The target was a pyridoxamine 5'-phosphate oxidase putative domain-containing protein from unclassified candidate division NC10.

Target sequence: MARALGNTLPDVLLARLSGRDLPARMGQAILIATTDPQGWPHPALLSYGEVVAVDARRLRLATYRSSGTSGNMRRDGTLTVCLIDEGMAYYVKTSVREKQNPMAGFPELARFEATVEMVLADQAREDLEPGARLTGGITFDPGCPLQEALQGWQAVVEGLRREA

Starting minibinder sequence: SQEIREKILELFRENGLSKKSFEFYLEMYEETGDKEEVIEALRPYFDDDEEAFEEIAELFSEFFDN

Backbone model:
Amino acid sequence: MARALGNTLPDVLLARLSGRDLPARMGQAILIATTDPQGWPHPALLSYGEVVAVDARRLRLATYRSSGTSGNMRRDGTLTVCLIDEGMAYYVKTSVREKQNPMAGFPELARFEATVEMVLADQAREDLEPGARLTGGITFDPGCPLQEALQGWQAVVEGLRREA
Amino acid sequence: SQEIREKILELFRENGLSKKSFEFYLEMYEETGDKEEVIEALRPYFDDDEEAFEEIAELFSEFFDN
């Protein structure tokens, strides 16, 4: 059951998306959704090295500039970010605008800024599903040496934290 | 070893790094076998405080030597 929390990120999401404890987030994915030209939901997966919250109202994202996801955001201006892990599920609805294409220093990426419009917290109703709990989120193997993966994500996060 | 671990976790907390981040650096050492490479990867999180970096580097070196 999803509950509306308003238009600001709760502290738990600010911490997870801060870009400051990035090694703890390695191998965890963030599900996002955009709207394609036919009106269908268009899901994609990002890492914590591609999404940063700069305050409770603003997220910044780096996405492949040629991707369908990037095209959808340019056209439609909406983005939902889903943060799912053990004991938590949040759906962050945003209005989004492209700020750089290409992102400075990253010729394959476009930079977007998302303004939080609504945060939904999704949890099982205790009266209907007593004891039901999320036990984990989406995980992945970066497919390269961990130092290389961390360095790459640190560089993108640093870029996103700078003003455009 | 337990004392060293606790000192590492305290410095991590002071610099915005969680216990899960410590586990990530342990995994990096398991992958590389190269403690100097792992220690150098910590530097961006201690950039403002060379004294803190020198302390964490010594603790990690001691931790890996056990």

Every structure and every change in binding described here came from prediction, not from measurement.

## Design 1: positions 17 and 24

The starting binder was the first template, the best design so far on which edits were made. Changing L to H at position 17 and F to Y at position 24 was predicted to be strongly deleterious. In the template, loop residue L17 rested against target P23, while F24, on the binder's second helix, lay among target P23, M26, L146 and L150. The edited binder could not be placed reliably on the target. Both edits brought polar groups to nonpolar contacts, a plausible cause, though their effects could not be separated.

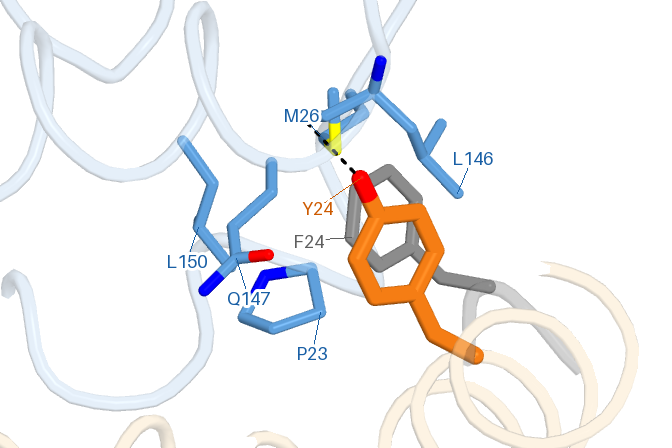
F to Y at position 24 beside target P23, M26, L146, Q147 and L150, with the old side chain gray, the new one orange and target residues blue. The close-ups each come from a single predicted structure, whose polar contacts are dashed; the text follows the consensus of the predictions, so the two can differ.

## Design 2: position 20

A charge reversal, K to E at position 20, was predicted to be neutral. The binder's lysine touched target A24 and sat near the similarly charged target R25. Glutamate kept the contact and removed that pairing of positive charges. The repulsion may have cost little to begin with, as is common where water screens charges, and the template kept K20.

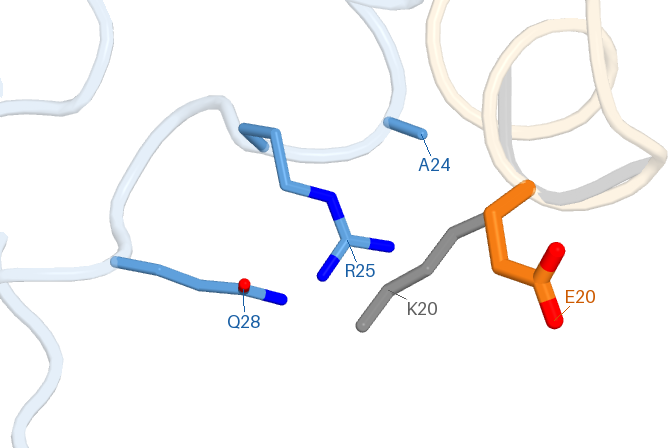
K to E at position 20, with target A24, R25 and Q28.

## Design 3: position 24

On its own, F to H at position 24 was predicted to be deleterious. No trustworthy binding arrangement emerged, so there were no new contacts to inspect. Histidine keeps a flat ring but is much more polar than phenylalanine, and probably made a poor partner for the greasy surface of target P23, M26, L146 and L150.

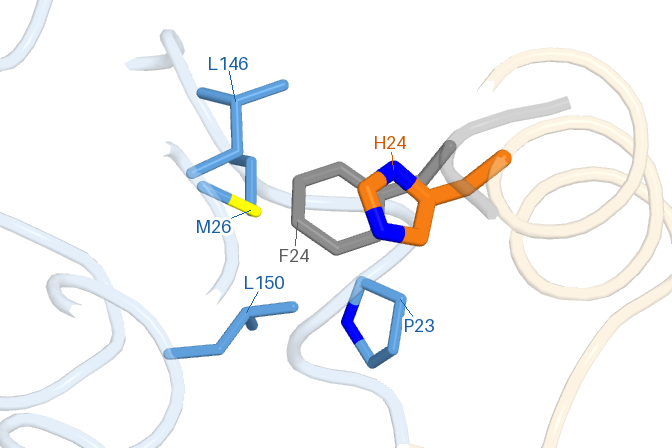
F to H at position 24, with target P23, M26, L146 and L150.

## Design 4: position 17

The edit of L to R at position 17 was also predicted to be deleterious. Leucine had offered a nonpolar surface to the ring of target P23, and with arginine the binder's placement became uncertain. A long, charged side chain may have suited neither that contact nor the binder's own loop. The starting sequence remained the template.

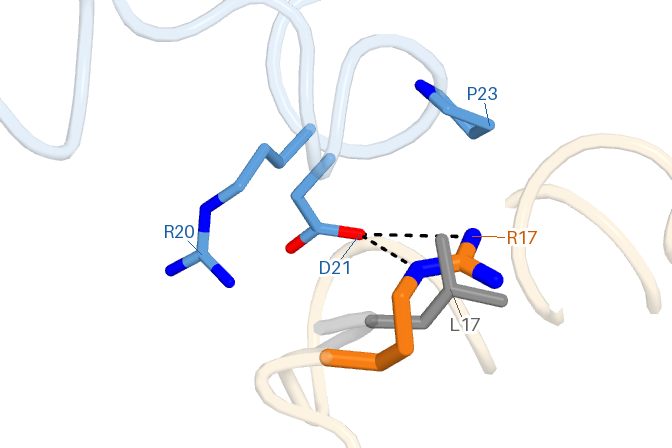
L to R at position 17, near target R20, D21 and P23.

## Design 5: position 37

Changing E to V at position 37, on the third helix, was predicted to be beneficial. Both side chains leaned against target Q147, so the contacts alone did not explain the gain. Valine may have covered the glutamine without the cost of partly burying a charge. This design became the template.

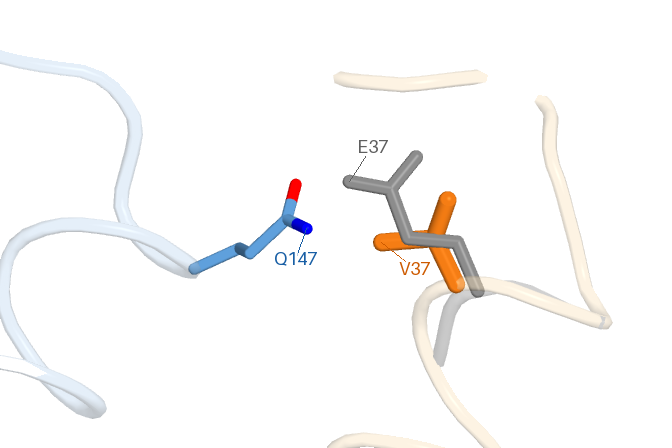
E to V at position 37, beside target Q147.

## Design 6: positions 15, 24 and 28

This design combined N to H at position 15, F to Q at position 24 and M to I at position 28, and the set was predicted to be deleterious. On the first helix, H15 gained a backbone hydrogen bond to target R20. On the second, I28 reached target L146 as well as Q147. However, binder Q24 kept only target P23 and M26, giving up L146 and L150, and binder P44 lost touch with target Q154. A polar amide on the hydrophobic patch was a reasonable suspect, but it was not tested alone. The template stayed as it was.

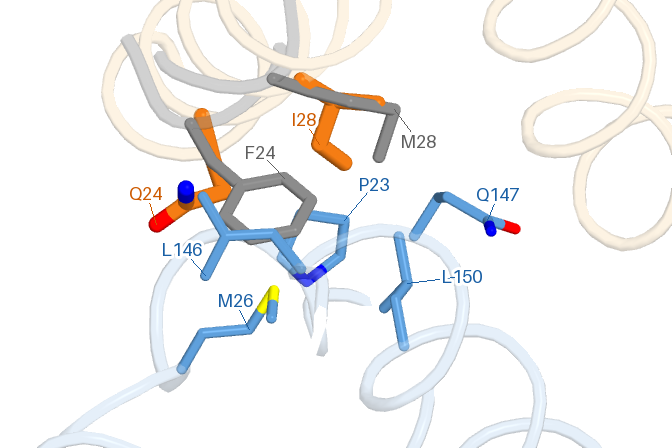
F to Q at position 24 and M to I at position 28, with target P23, M26, L146, Q147 and L150.

## Design 7: positions 15 and 41

Together, N to H at position 15 and A to L at position 41 were predicted to be beneficial. The small alanine on the third helix had only grazed target L150 and Q154. Leucine settled against target Q147, L150 and Q151 and made a backbone hydrogen bond to Q154, while binder M28 picked up target L146. Position 15 made no consistent contact before or after. Better filling of the space along the target helix was a plausible explanation, although a contribution from histidine could not be excluded. Both edits entered the template.

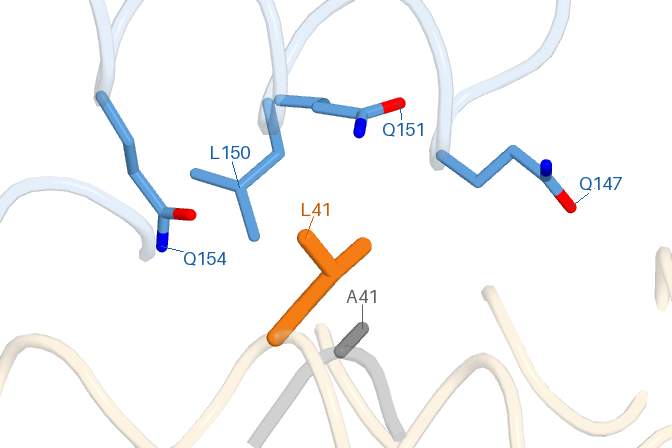
A to L at position 41, with target Q147, L150, Q151 and Q154.

## Design 8: position 25

Removing a hydroxyl group, through Y to F at position 25, was predicted to be beneficial. Either ring on the second helix contacted target P23 and L150, and binder L41 actually lost its contact with L150. The gain was therefore not evident from the contacts. Phenylalanine may have suited these nonpolar neighbors because it had no hydroxyl to pull out of water. F25 was carried forward.

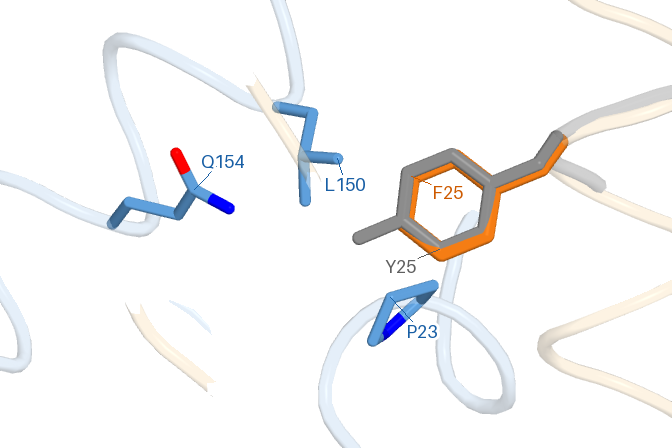
Y to F at position 25, with target P23, L150 and Q154.

## Design 9: position 20

On the updated template, K to E at position 20 was again predicted to be neutral. As before, the contact with target A24 survived and the like-charge pairing with target R25 disappeared. Relieving that pairing seemed to matter little, and the edit was not adopted here.

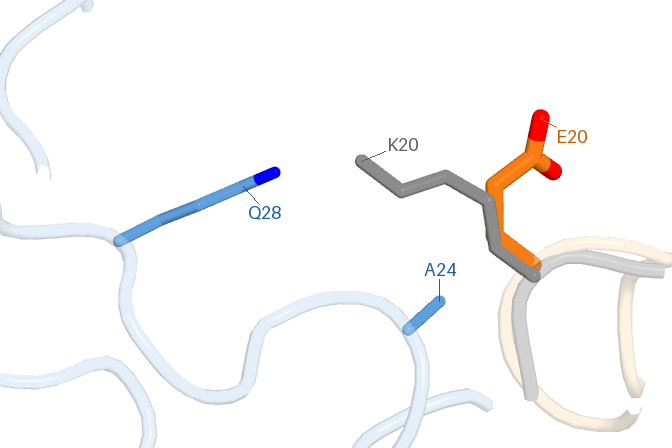
K to E at position 20, with target A24 and Q28.

## Design 10: positions 20, 24 and 28

The combination of K to E at position 20, F to L at position 24 and M to I at position 28 was predicted to be beneficial. Binder E20 still touched target A24, and I28 kept methionine's contacts with target L146, Q147 and L150. The smaller binder L24 covered target P23 and M26 but no longer reached L146 or L150. Elsewhere, binder E31 gained a hydrogen bond to the backbone of target Q147, while binder F25 and E27 drew away from target L150 and L146, respectively.

Leucine at position 24 had the same partners as glutamine in design 6, which hinted that nonpolar character mattered more there than reach. The designs differed at other positions too, so no single edit could take the credit. All three joined the template.

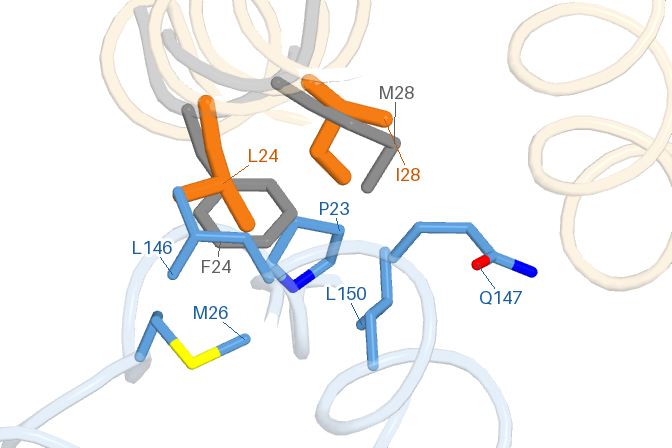
F to L at position 24 and M to I at position 28, with target P23, M26, L146, Q147 and L150.

## Design 11: position 28

A swap between isomers, I to L at position 28, was predicted to be deleterious. Leucine held on to target L146 and Q147 but lost L150. Isoleucine branches closer to the backbone, and that shape apparently fitted this stretch of the target helix better, even with size and chemistry so closely matched. The template retained I28.

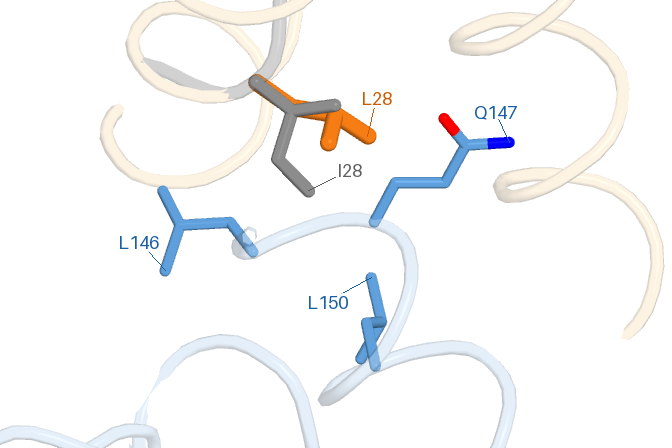
I to L at position 28, with target L146, Q147 and L150.

## Design 12: positions 21 and 27

Introducing S to W at position 21 and E to F at position 27 was predicted to be strongly deleterious. Binder S21 had nestled against target P23 while hydrogen bonding to target D21 and the backbone of target A24. Binder E27 had only brushed target L146. The edited binder found no convincing position on the target. Tryptophan probably could not fit where serine had, though the phenylalanine might also have contributed. Neither edit was kept.

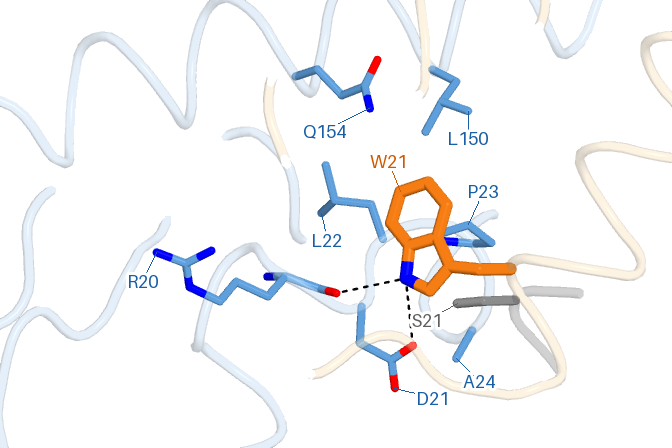
S to W at position 21, with target R20, D21, L22, P23, A24, L150 and Q154.

## Design 13: positions 18 and 31

Pairing S to R at position 18 with E to G at position 31 was likewise predicted to be strongly deleterious. In the binder's loop, S18 had hydrogen bonded to target D21 through both backbone and side chain. Arginine instead formed a salt bridge with D21 and touched target A24, but brought its positive charge near target R25. Binder S21 also lost its hydrogen bonds, and binder Y45 left target L22.

Glycine, meanwhile, gave up E31's contacts with target P145 and L146 and its hydrogen bonds to the backbone of L146 and Q147. New packing by binder F25, E27 and T32 evidently did not offset the disruption at both sites, and the design was dropped.

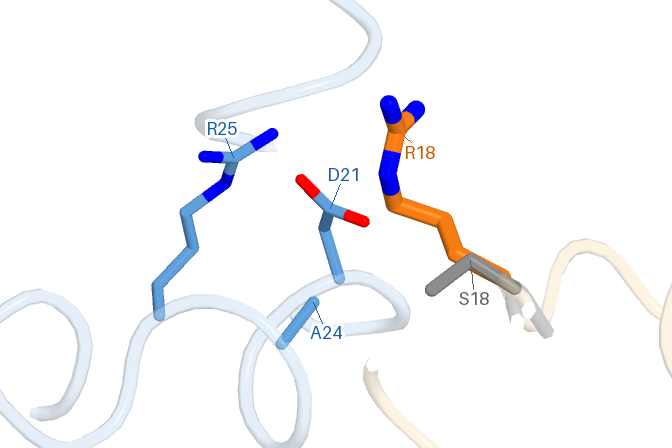
S to R at position 18, with target D21, A24 and R25.

## Design 14: position 17

The change of L to M at position 17 was predicted to be neutral. In this template, leucine only skimmed target R20, D21 and P23, and methionine skimmed just R20 and D21. Binder E27 and T32 gained contacts with target L146 and Q147, to no clear effect. Another hydrophobic residue thus seemed acceptable where arginine had not been, but L17 stayed.

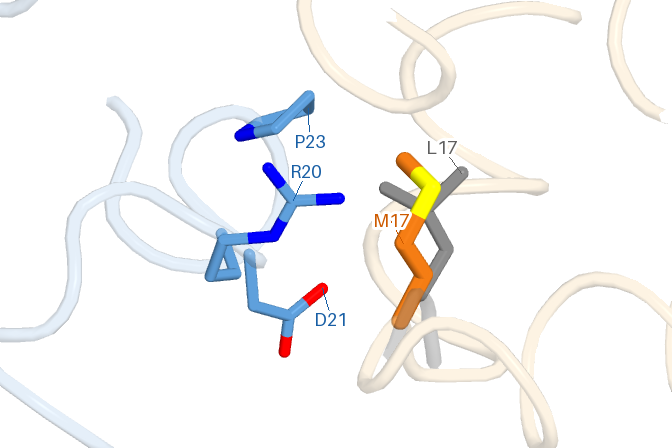
L to M at position 17, near target R20, D21 and P23.

## Design 15: positions 17 and 41

With L to D at position 17 and L to Y at position 41, the effect was predicted to be strongly deleterious. The complex was too uncertain for its contacts to be read. Aspartate put a charge in place of a leucine that hardly met the target and may have supported the binder's own loop. Tyrosine may have been too bulky for L41's place against target Q147 and Q151. Either or both could have been responsible, and both were discarded.

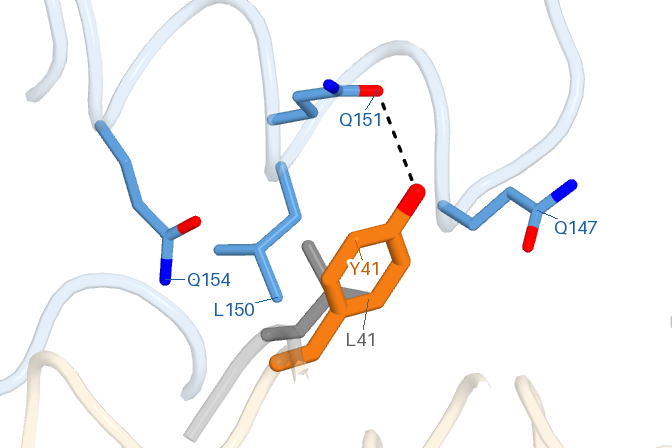
L to Y at position 41, with target Q147, L150, Q151 and Q154.

## Design 16: position 31

The single edit of E to H at position 31 was predicted to be deleterious. Glutamate had lain against target P145 and L146 and hydrogen bonded to the backbone of L146 and Q147, whereas histidine made no lasting contact. These target residues sit at the start of a helix, where exposed backbone NH groups welcome a negatively charged acceptor. Losing that cap probably outweighed the packing gained by binder E27, T32 and L41. E31 remained in the template.

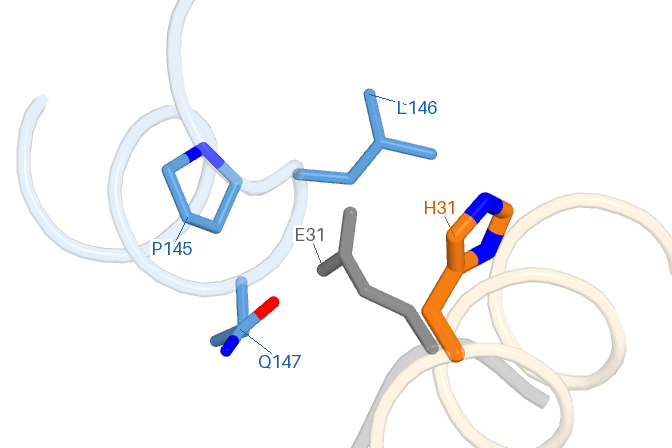
E to H at position 31, with target P145, L146 and Q147.

## Design 17: positions 28 and 31

Two conservative edits, I to L at position 28 and E to D at position 31, were together predicted to be strongly deleterious. Binder L28 again missed target L150. D31 lost the backbone hydrogen bonds and scarcely reached target L146, although binder E27 gained a contact there. Because this design fared worse than the leucine edit alone, aspartate appeared to add a penalty of its own. It kept the charge but, being one carbon shorter, probably could not deliver it to the target helix. Neither edit was retained.

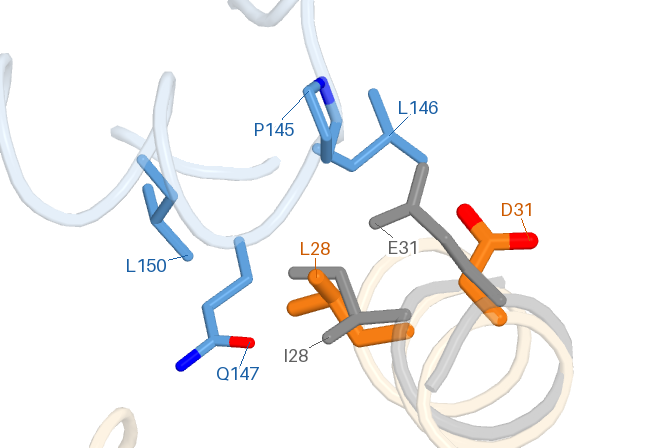
I to L at position 28 and E to D at position 31, with target P145, L146, Q147 and L150.

## Design 18: position 37

Going from V to I at position 37 was predicted to be neutral. Both residues rested on target Q147, and the extra carbon found no new partner. The template kept valine.

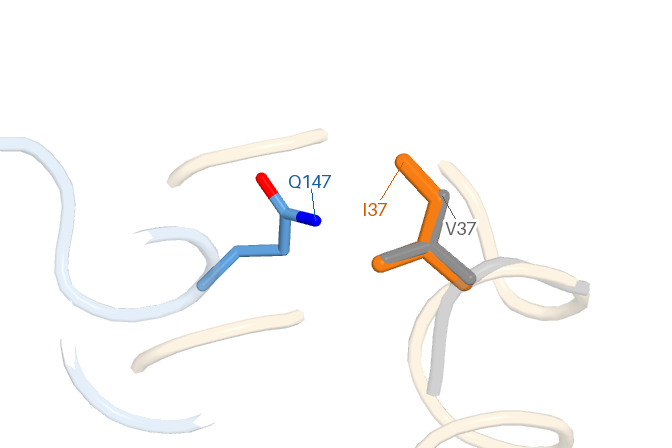
V to I at position 37, beside target Q147.

## The resulting binder

Design 10 was the best overall, and its accumulated edits were predicted to be strongly beneficial relative to the start, with a confidently modelled interface. It carried N to H at position 15, K to E at position 20, F to L at position 24, Y to F at position 25, M to I at position 28, E to V at position 37 and A to L at position 41.

Final sequence: SQEIREKILELFREHGLSKESFELFLEIYEETGDKEVVIELLRPYFDDDEEAFEEIAELFSEFFDN

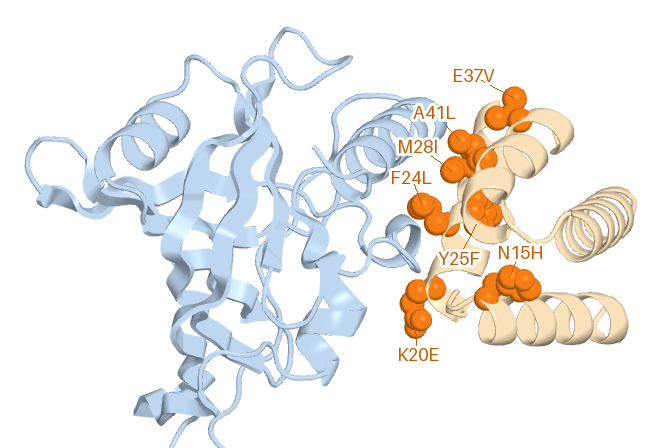
The whole final complex, with the target pale blue, the binder pale orange and side chains that differ from the start as orange spheres.

## What this target wants from a binder

The predictions favored a nonpolar center flanked by well-placed hydrogen bonds. In the center, binder L24 and F25 covered target P23, with L24 also reaching M26, while binder I28 fitted against target L146, Q147 and L150. On the third helix, the favored residues were valine or isoleucine at position 37, against target Q147, and leucine at position 41, against target Q147 and Q151. Binder Y45, never edited, spanned target R20, L22, P23 and Q154.

On one flank, the favored designs kept small serines at positions 18 and 21 to hydrogen bond with the target around D21. Binder H15 added a backbone hydrogen bond to target R20 in the final model, though its own value was never isolated. On the other flank, glutamate at position 31 had both the charge and the length to cap the target helix at L146 and Q147. Binder position 17 accepted hydrophobic leucine or methionine, and position 20 tolerated either charge.

Single edits argued against arginine at position 17, histidine at 24 or 31, and leucine at 28. Combined edits suggested, less directly, avoiding other polar residues at positions 17 and 24, bulky ones at 18, 21 and 41, and shorter ones at 31. Extra packing elsewhere was not predicted to rescue any design that had lost the hydrogen bonds of the serines or of E31.